An exposed leucine, lying on a strand beside a proline-glycine-glycine turn, marked the binding site on this glyoxalase from Actinomycetes. The binder was a 67-residue miniprotein. All structures and outcomes described here were computed, and remain plausible predictions that no measurement has verified.

Target: MAITGISHVALTVTDLDRSAAWYAQVLGWTEINRGRDATDVAVGLLPGGLPIVLRRHDITRAESFEESRPGLDHLSFQVASTDDLSQLTKTLTDVGATFTPAQEFEYGWILPFRDPDNIALEAQLPNY

Starting binder: GKVRSYKRKYSNGATAYIVENDEWGVLKYKDKYGIFYFLLYFTEDGAVRSIQRISKKQYDEYLKELQ

The predicted pose of the binder on its target:
Amino acid sequence: MAITGISHVALTVTDLDRSAAWYAQVLGWTEINRGRDATDVAVGLLPGGLPIVLRRHDITRAESFEESRPGLDHLSFQVASTDDLSQLTKTLTDVGATFTPAQEFEYGWILPFRDPDNIALEAQLPNY
Amino acid sequence: GKVRSYKRKYSNGATAYIVENDEWGVLKYKDKYGIFYFLLYFTEDGAVRSIQRISKKQYDEYLKELQ
């Protein structure tokens, strides 16, 4: 038995319309379907074909994401070039998102940022 | 069940072509990085319950099964 990859990632959000617009604008997320399946749900794809599912639960604790709780620390996305990082930086600035400017490490470039619910995200350009 | 198809174009240049019945369908997604294929399952109300990446070969086989 072998795991061959990630099929999709589902993220809990507090405002489906806001998050769908934000992910479309910031990450190029293309919404293919929206409806209801236990929660309000929007299904879409990032460039390169990774499904990201956004879910708004009926009962929300009105909390922000916090990586210090057991669970998800962050989600990292691979980008193809320093131009991608520059464009992401401009878009994050334009939407007023929280982010740290792209910084180079031994293993590549890292750009940490937050979605509208403070979910910890990251863009990475590996050194290859 | 009745099979239907539709195509969407997105402002970023991506396109989605979907062929489906009331229970399941297939998606051909194209962007500047390539062409990607998916199997979809739906709730009774039409929400996507499951999205699974598939190969082009599987897509062709599923598409034949739908039609």
């Amino acid at each position: 038995m072998a795991i061959t990859g990630i099929s999709h990632v589902a993220l809990t959000v507090t405002d489906l319309d806001r998050s769908a617009a934000w992910y479309a604008q910031v990450l190029g997320w293309t919404e293919i379907n929206r409806g209801r399946d236990a929660t309000d749900v929007a299904v879409g794809l990032l460039p390169g074909g990774l499904p990201i599912v956004l879910r708004r639960h009926d009962i929300t604790r009105a909390e922000s994401f916090e990586e210090s709780r057991p669970g998800l620390d962050h989600l990292s996305f691979q980008v193809a070039s320093t131009d991608d990082l520059s464009q992401l930086t401009k878009t994050l600035t334009d939407v007023g998102a929280t982010f740290t400017p792209a910084q180079e490490f031994e293993y590549g470039w890292i750009l940490p940022f937050r979605d509208p619910d403070n979910i910890a995200l990251e863009a990475q350009l590996p050194n290859y | 069940g009745k099979v239907r198809s539709y195509k969407r174009k997105y402002s970023n240049g991506a396109t989605a072509y979907i062929v489906e019945n009331d229970e399941w369908g297939v998606l051909k997604y194209k962007d500047k990085y390539g062409i990607f294929y998916f199997l979809l399952y739906f709730t009774e109300d039409g929400a996507v319950r499951s999205i699974q990446r598939i190969s082009k070969k599987q897509y062709d086989e599923y598409l034949k099964e739908l039609q």

That leucine, target Leu45, lay against binder Tyr29 and Phe38, while binder Phe36 covered the turn. Binder residues 43 to 49 followed the target from Asn33 to Asp37. Each mutant was made from, and compared with, the best design so far, called the reference.

## Mutant 1

With Tyr29 to Ile and Phe36 to Leu, the binder was a far weaker predicted hit than the reference. Ile29 kept target Leu45 but traded Gly49 for Thr30, and Leu36 only grazed the turn that Phe36 had covered. Glycines leave their backbone exposed, a surface that probably suited a flat ring better than a branched chain.

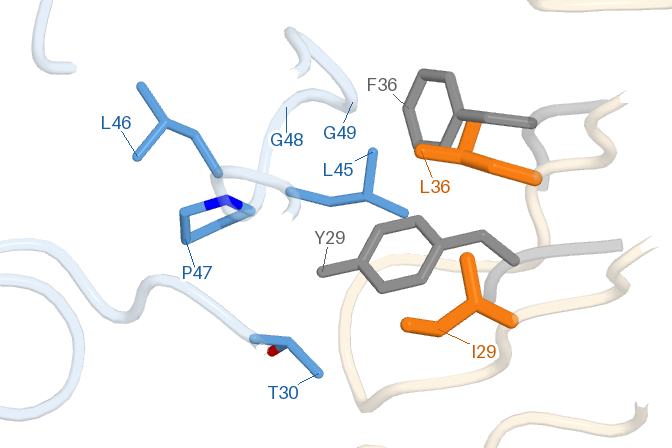
Tyr29 to Ile and Phe36 to Leu, with old side chains gray, new ones orange, and target Thr30 and Leu45 through Gly49 blue. Dashes in these pictures mark polar contacts in a single prediction; the text goes by what most predictions agree on, which may be fewer bonds.

## Mutant 2

The Asn12 to Ile and Ile51 to Arg substitutions sharply reduced predicted affinity. Asn12 had hydrogen-bonded to the backbone of target Gly28, and Ile51 had rested on target Val43 and Pro51. The mutant could not be placed reliably, so a poor fit between arginine and that nonpolar patch was only a conjecture.

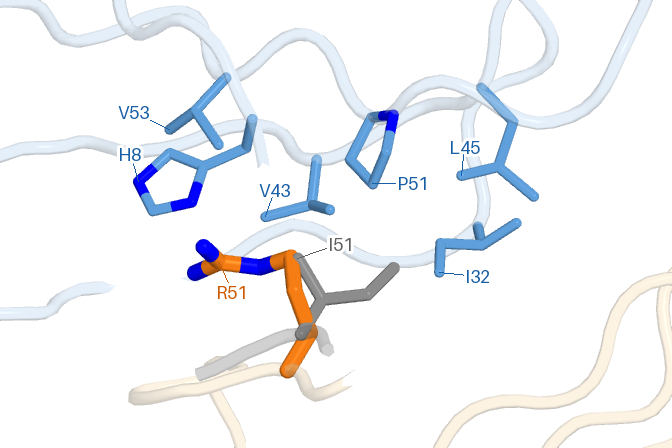
Ile51 to Arg, near target Val43 and Pro51.

## Mutant 3

Carrying Phe36 to Trp and Leu40 to Phe, the binder was expected to bind far worse. Trp36 still covered target Gly48 and Gly49 and added a backbone hydrogen bond. Phe40 made no lasting contact, however, and binder Leu27 left target Ile32. The added bulk may have shifted the binder's sheet, though neither edit was isolated.

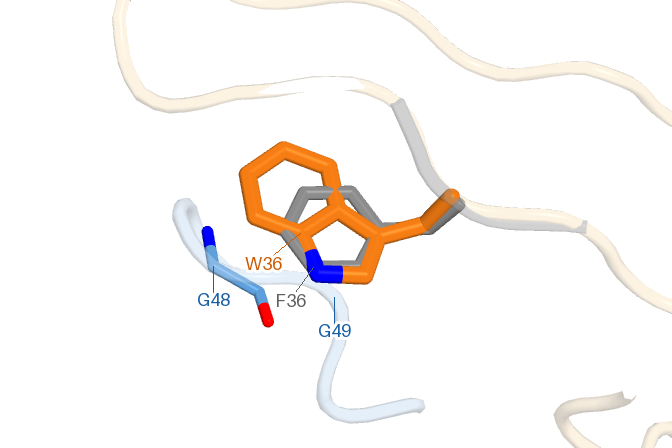
Phe36 to Trp, beside target Gly48 and Gly49.

## Mutant 4

Applied together, Ala47 to Ser and Ile51 to Asn were predicted to be highly detrimental to binding. Ala47 had touched target Gly35 and Arg36, but no dependable arrangement emerged for the mutant. Both polar replacements of Ile51 had now accompanied large losses, suggesting that target Val43 and Pro51 preferred a hydrophobic partner.

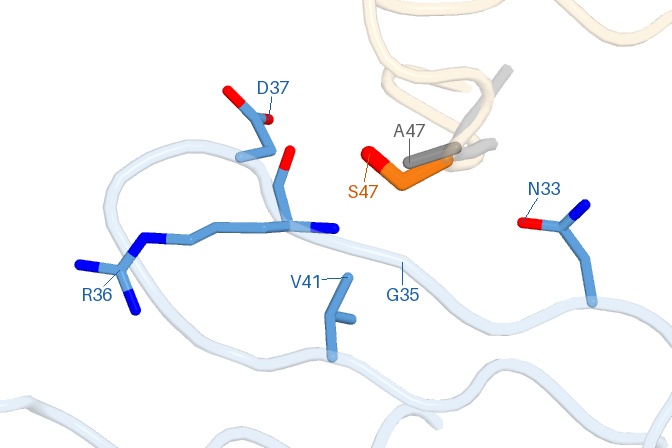
Ala47 to Ser, near target Gly35 and Arg36.

## Mutant 5

For Asn12 to Ser with Leu40 to Tyr, the computed effect on binding was unfavorable. Position 12 moved its hydrogen bond from target Gly28 to Thr30. Leu40 had brushed target Ile32, whereas Tyr40, like phenylalanine before it, found no steady partner. A ring there seemed to offer nothing.

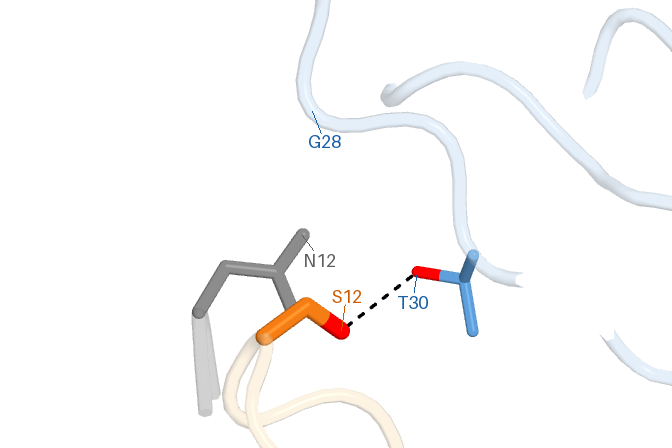
Asn12 to Ser, with target Gly28 and Thr30.

## Mutant 6

Against the reference, Arg8 to Asp with Tyr29 to Gln likely lost on binding in the model. Asp8 gave up arginine's hydrogen bond to the backbone of target Ile32. Gln29 stayed on target Leu45 and bonded to the Leu46 backbone, leaving position 8 the likelier cause.

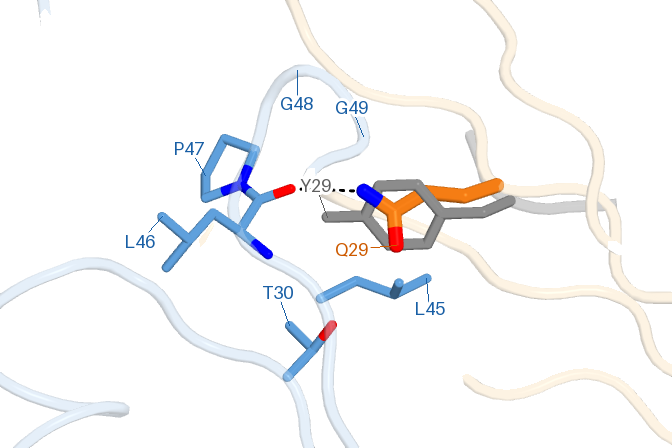
Tyr29 to Gln, near target Leu45 and Leu46.

## Mutant 7

With Tyr29 to Phe and Val48 to Ile, the binder was a stronger predicted hit and became the reference. Phe29 kept target Leu45 and exchanged Gly49 for Thr30. Ile48 retained valine's contacts with target Asn33 and Val43 and, one carbon larger, also reached Ile32. Fuller nonpolar packing plausibly explained the pair's gain.

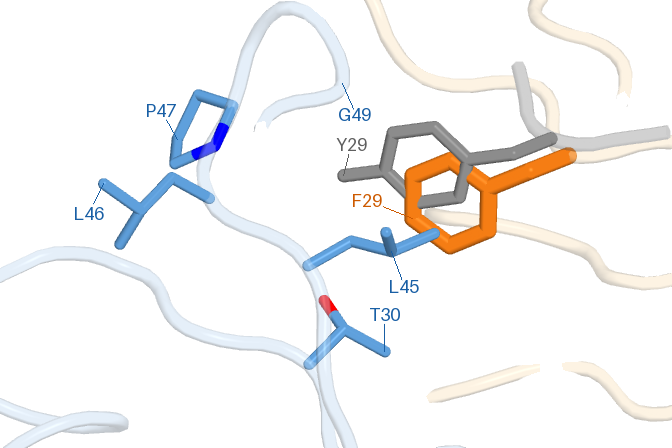
Tyr29 to Phe, near target Thr30 and Leu45.

## Mutant 8

The Phe29 to Gln and Thr43 to Glu substitutions greatly reduced modelled affinity. Gln29 still met target Leu45 and hydrogen-bonded to Thr30. Where Thr43 had rested on target Asp37, Glu43 brought a like charge, and the salt bridge from binder Arg49 to that aspartate vanished. Repulsion was the probable culprit.

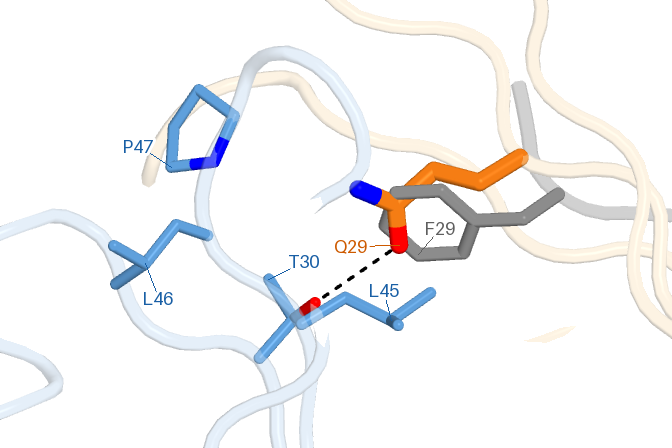
Phe29 to Gln, near target Thr30 and Leu45.

## Mutant 9

Carrying Arg8 to Thr and Arg49 to Pro, the binder was predicted to bind worse. Thr8 lost the hydrogen bond to target Ile32, and Pro49 lost the salt bridge to target Asp37. Either could have mattered, as could proline's poor fit in a strand.

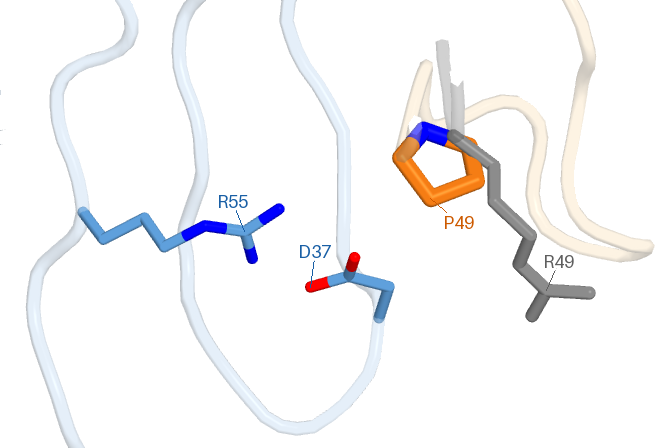
Arg49 to Pro, with target Asp37 and Arg55.

## Mutant 10

Applied to the reference, Phe29 to Leu and Thr43 to Trp were predicted to harm binding severely. The old residues had touched target Thr30, Leu45 and Asp37, but the new complex was too uncertain to interpret. Tryptophan may have been too large for threonine's place.

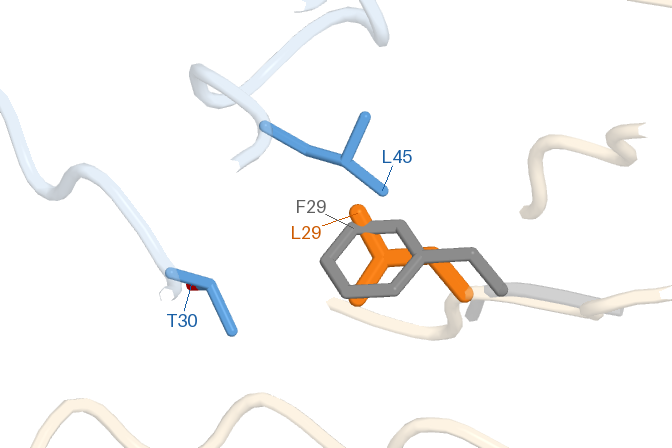
Phe29 to Leu, with target Thr30 and Leu45.

## Mutant 11

For Tyr10 to Ser with Phe29 to Gln, the computed effect on binding was about nil, and the reference stood. Ser10 still touched target Thr30, while Gln29 kept target Leu45 and bonded to the Leu46 backbone. A ring at 29 thus appeared dispensable, strengthening the case against the edits earlier paired with glutamine.

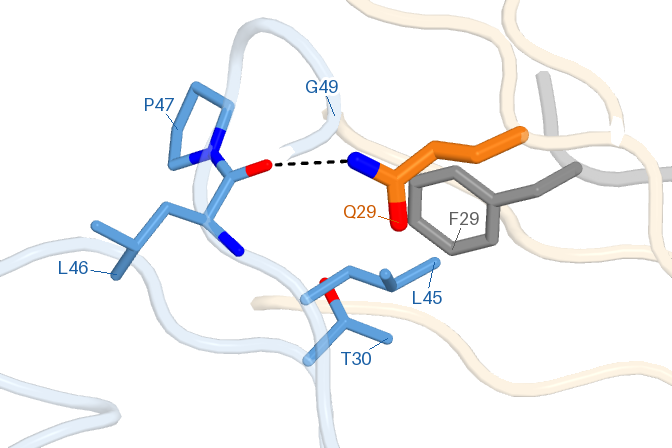
Phe29 to Gln, near target Leu45 and Leu46.

## Mutant 12

Against the reference, Thr43 to His with Ala47 to Trp likely lost on modelled binding. Trp47 spread beyond alanine's footprint to target Asp37 and Val41, but His43 scarcely met Asp37. Binder Arg49 lost its salt bridge, and binder Gly46 its hydrogen bond to target Asn33. The larger residues apparently disrupted more than they added.

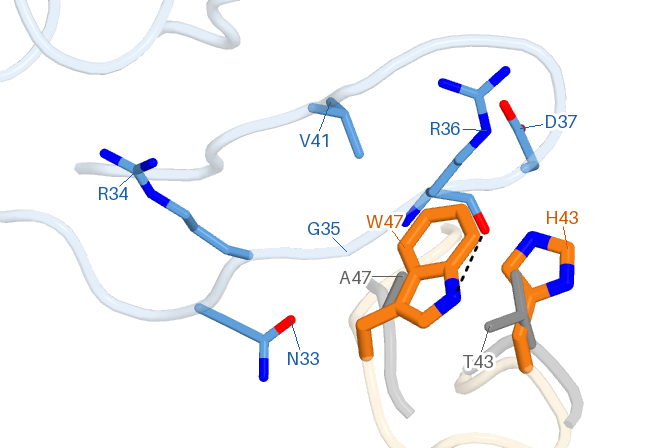
Ala47 to Trp and Thr43 to His, with target Asn33 through Asp37 and Val41.

## Mutant 13

With Phe38 to Tyr and Thr43 to Ser, the binder was a comparable predicted hit, and neither edit was kept. Both residues preserved their packing and added hydrogen bonds to the target backbone, Tyr38 at Gly49 and Ser43 at Arg36. Such bonds may merely have replaced bonds to water.

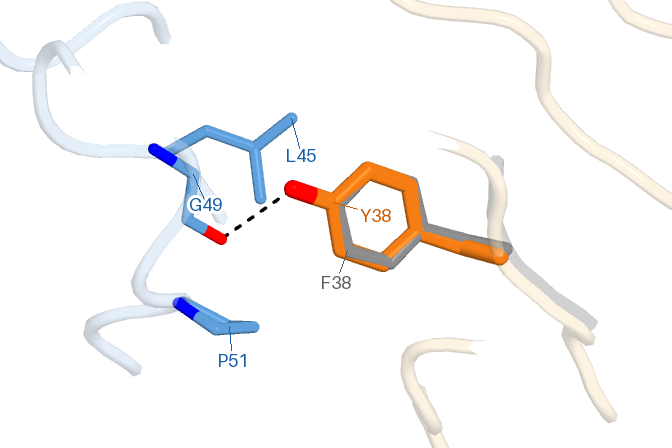
Phe38 to Tyr, with target Leu45, Gly49 and Pro51.

## Mutant 14

The Phe36 to Leu and Arg49 to Met substitutions reduced predicted affinity. Leu36 covered target Gly49 but no longer Gly48, and uncharged Met49 could not keep the salt bridge to target Asp37. Each change echoed an earlier loss, though their shares could not be separated.

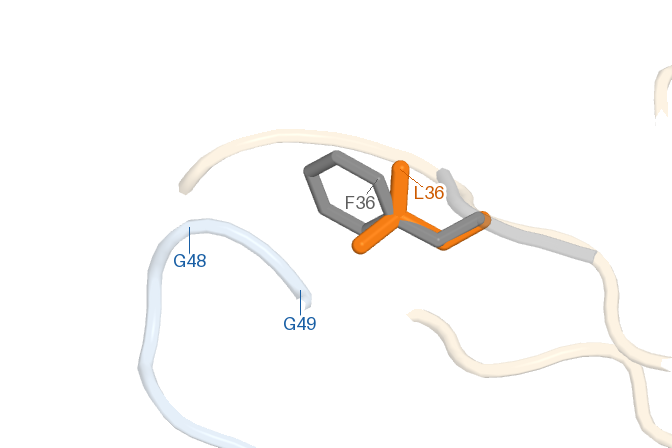
Phe36 to Leu, beside target Gly48 and Gly49.

## Mutant 15

Carrying Asp31 to Ser and Ala47 to Val, the binder was expected to bind better and became the reference. Asp31 had bonded to the backbone of target Gly48; Ser31 instead bonded to that of Pro47 and nestled against it. Val47 touched target Gly35 and Arg36, as alanine had. A closer fit at either loop could have supplied the gain.

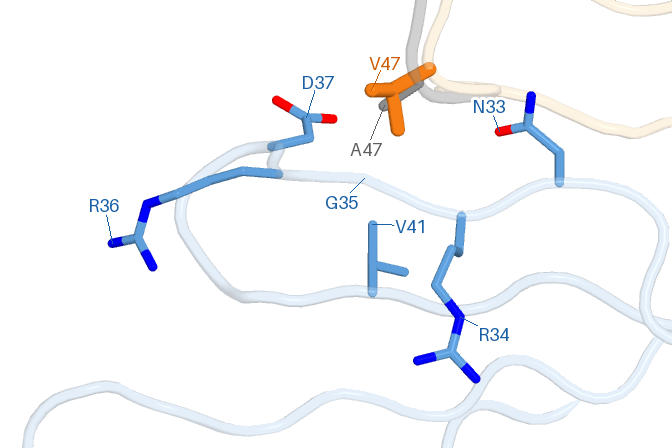
Ala47 to Val, near target Gly35 and Arg36.

## Mutant 16

Applied to this binder, Tyr33 to Lys and Asp45 to Asn were predicted to be neutral for binding, and were not retained. Lys33 lay against target Pro47 as tyrosine had, presumably through its hydrocarbon stem. Binder position 45 had no lasting contact in either form.

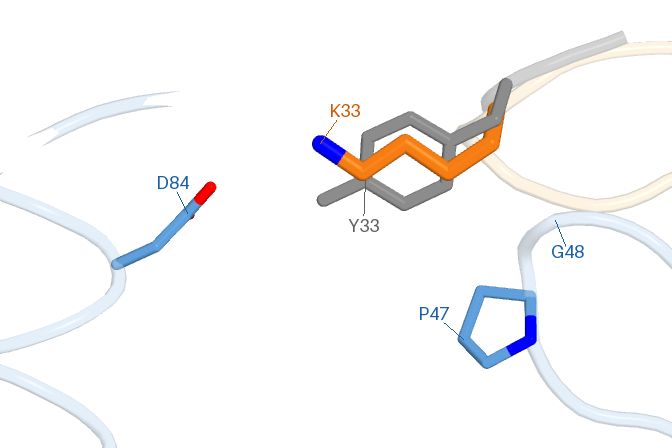
Tyr33 to Lys, with target Pro47, Gly48 and Asp84.

## What the predictions favored

The best design was mutant 15, combining Tyr29 to Phe, Asp31 to Ser, Ala47 to Val and Val48 to Ile. Its interface was modelled with confidence, and its predicted binding far surpassed that of the start.

Final binder: GKVRSYKRKYSNGATAYIVENDEWGVLKFKSKYGIFYFLLYFTEDGVIRSIQRISKKQYDEYLKELQ

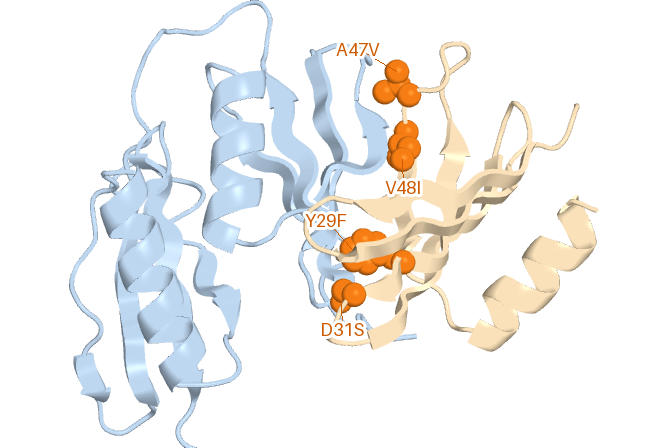
The final complex, with the target pale blue, the binder pale orange and side chains that differ from the start as orange spheres.

Because edits came in pairs, preferences at single positions remained inferences. The predictions favored nonpolar cover for the target's strands: binder Ile48 on Ile32 and Val43, binder Ile51 on Val43 and Pro51, and binder Phe29 and Phe38 on Leu45, although glutamine at 29 and tyrosine at 38 could be tolerated. At the target's glycine turn, they favored phenylalanine at binder position 36 and a small hydrogen-bonding serine at 31.

Around target Asp37, they favored an arginine at binder position 49 and compact neighbors, threonine or serine at 43 and valine at 47. Hydrogen bonds from binder Arg8 to target Ile32, and from the binder backbone at 46 and 48 to target Asn33, supported this arrangement. The predictions weighed against an acid near Asp37, bulky rings at binder positions 40, 43 or 47, polar residues at 51, and the replacement of Phe36, Arg8 or Arg49.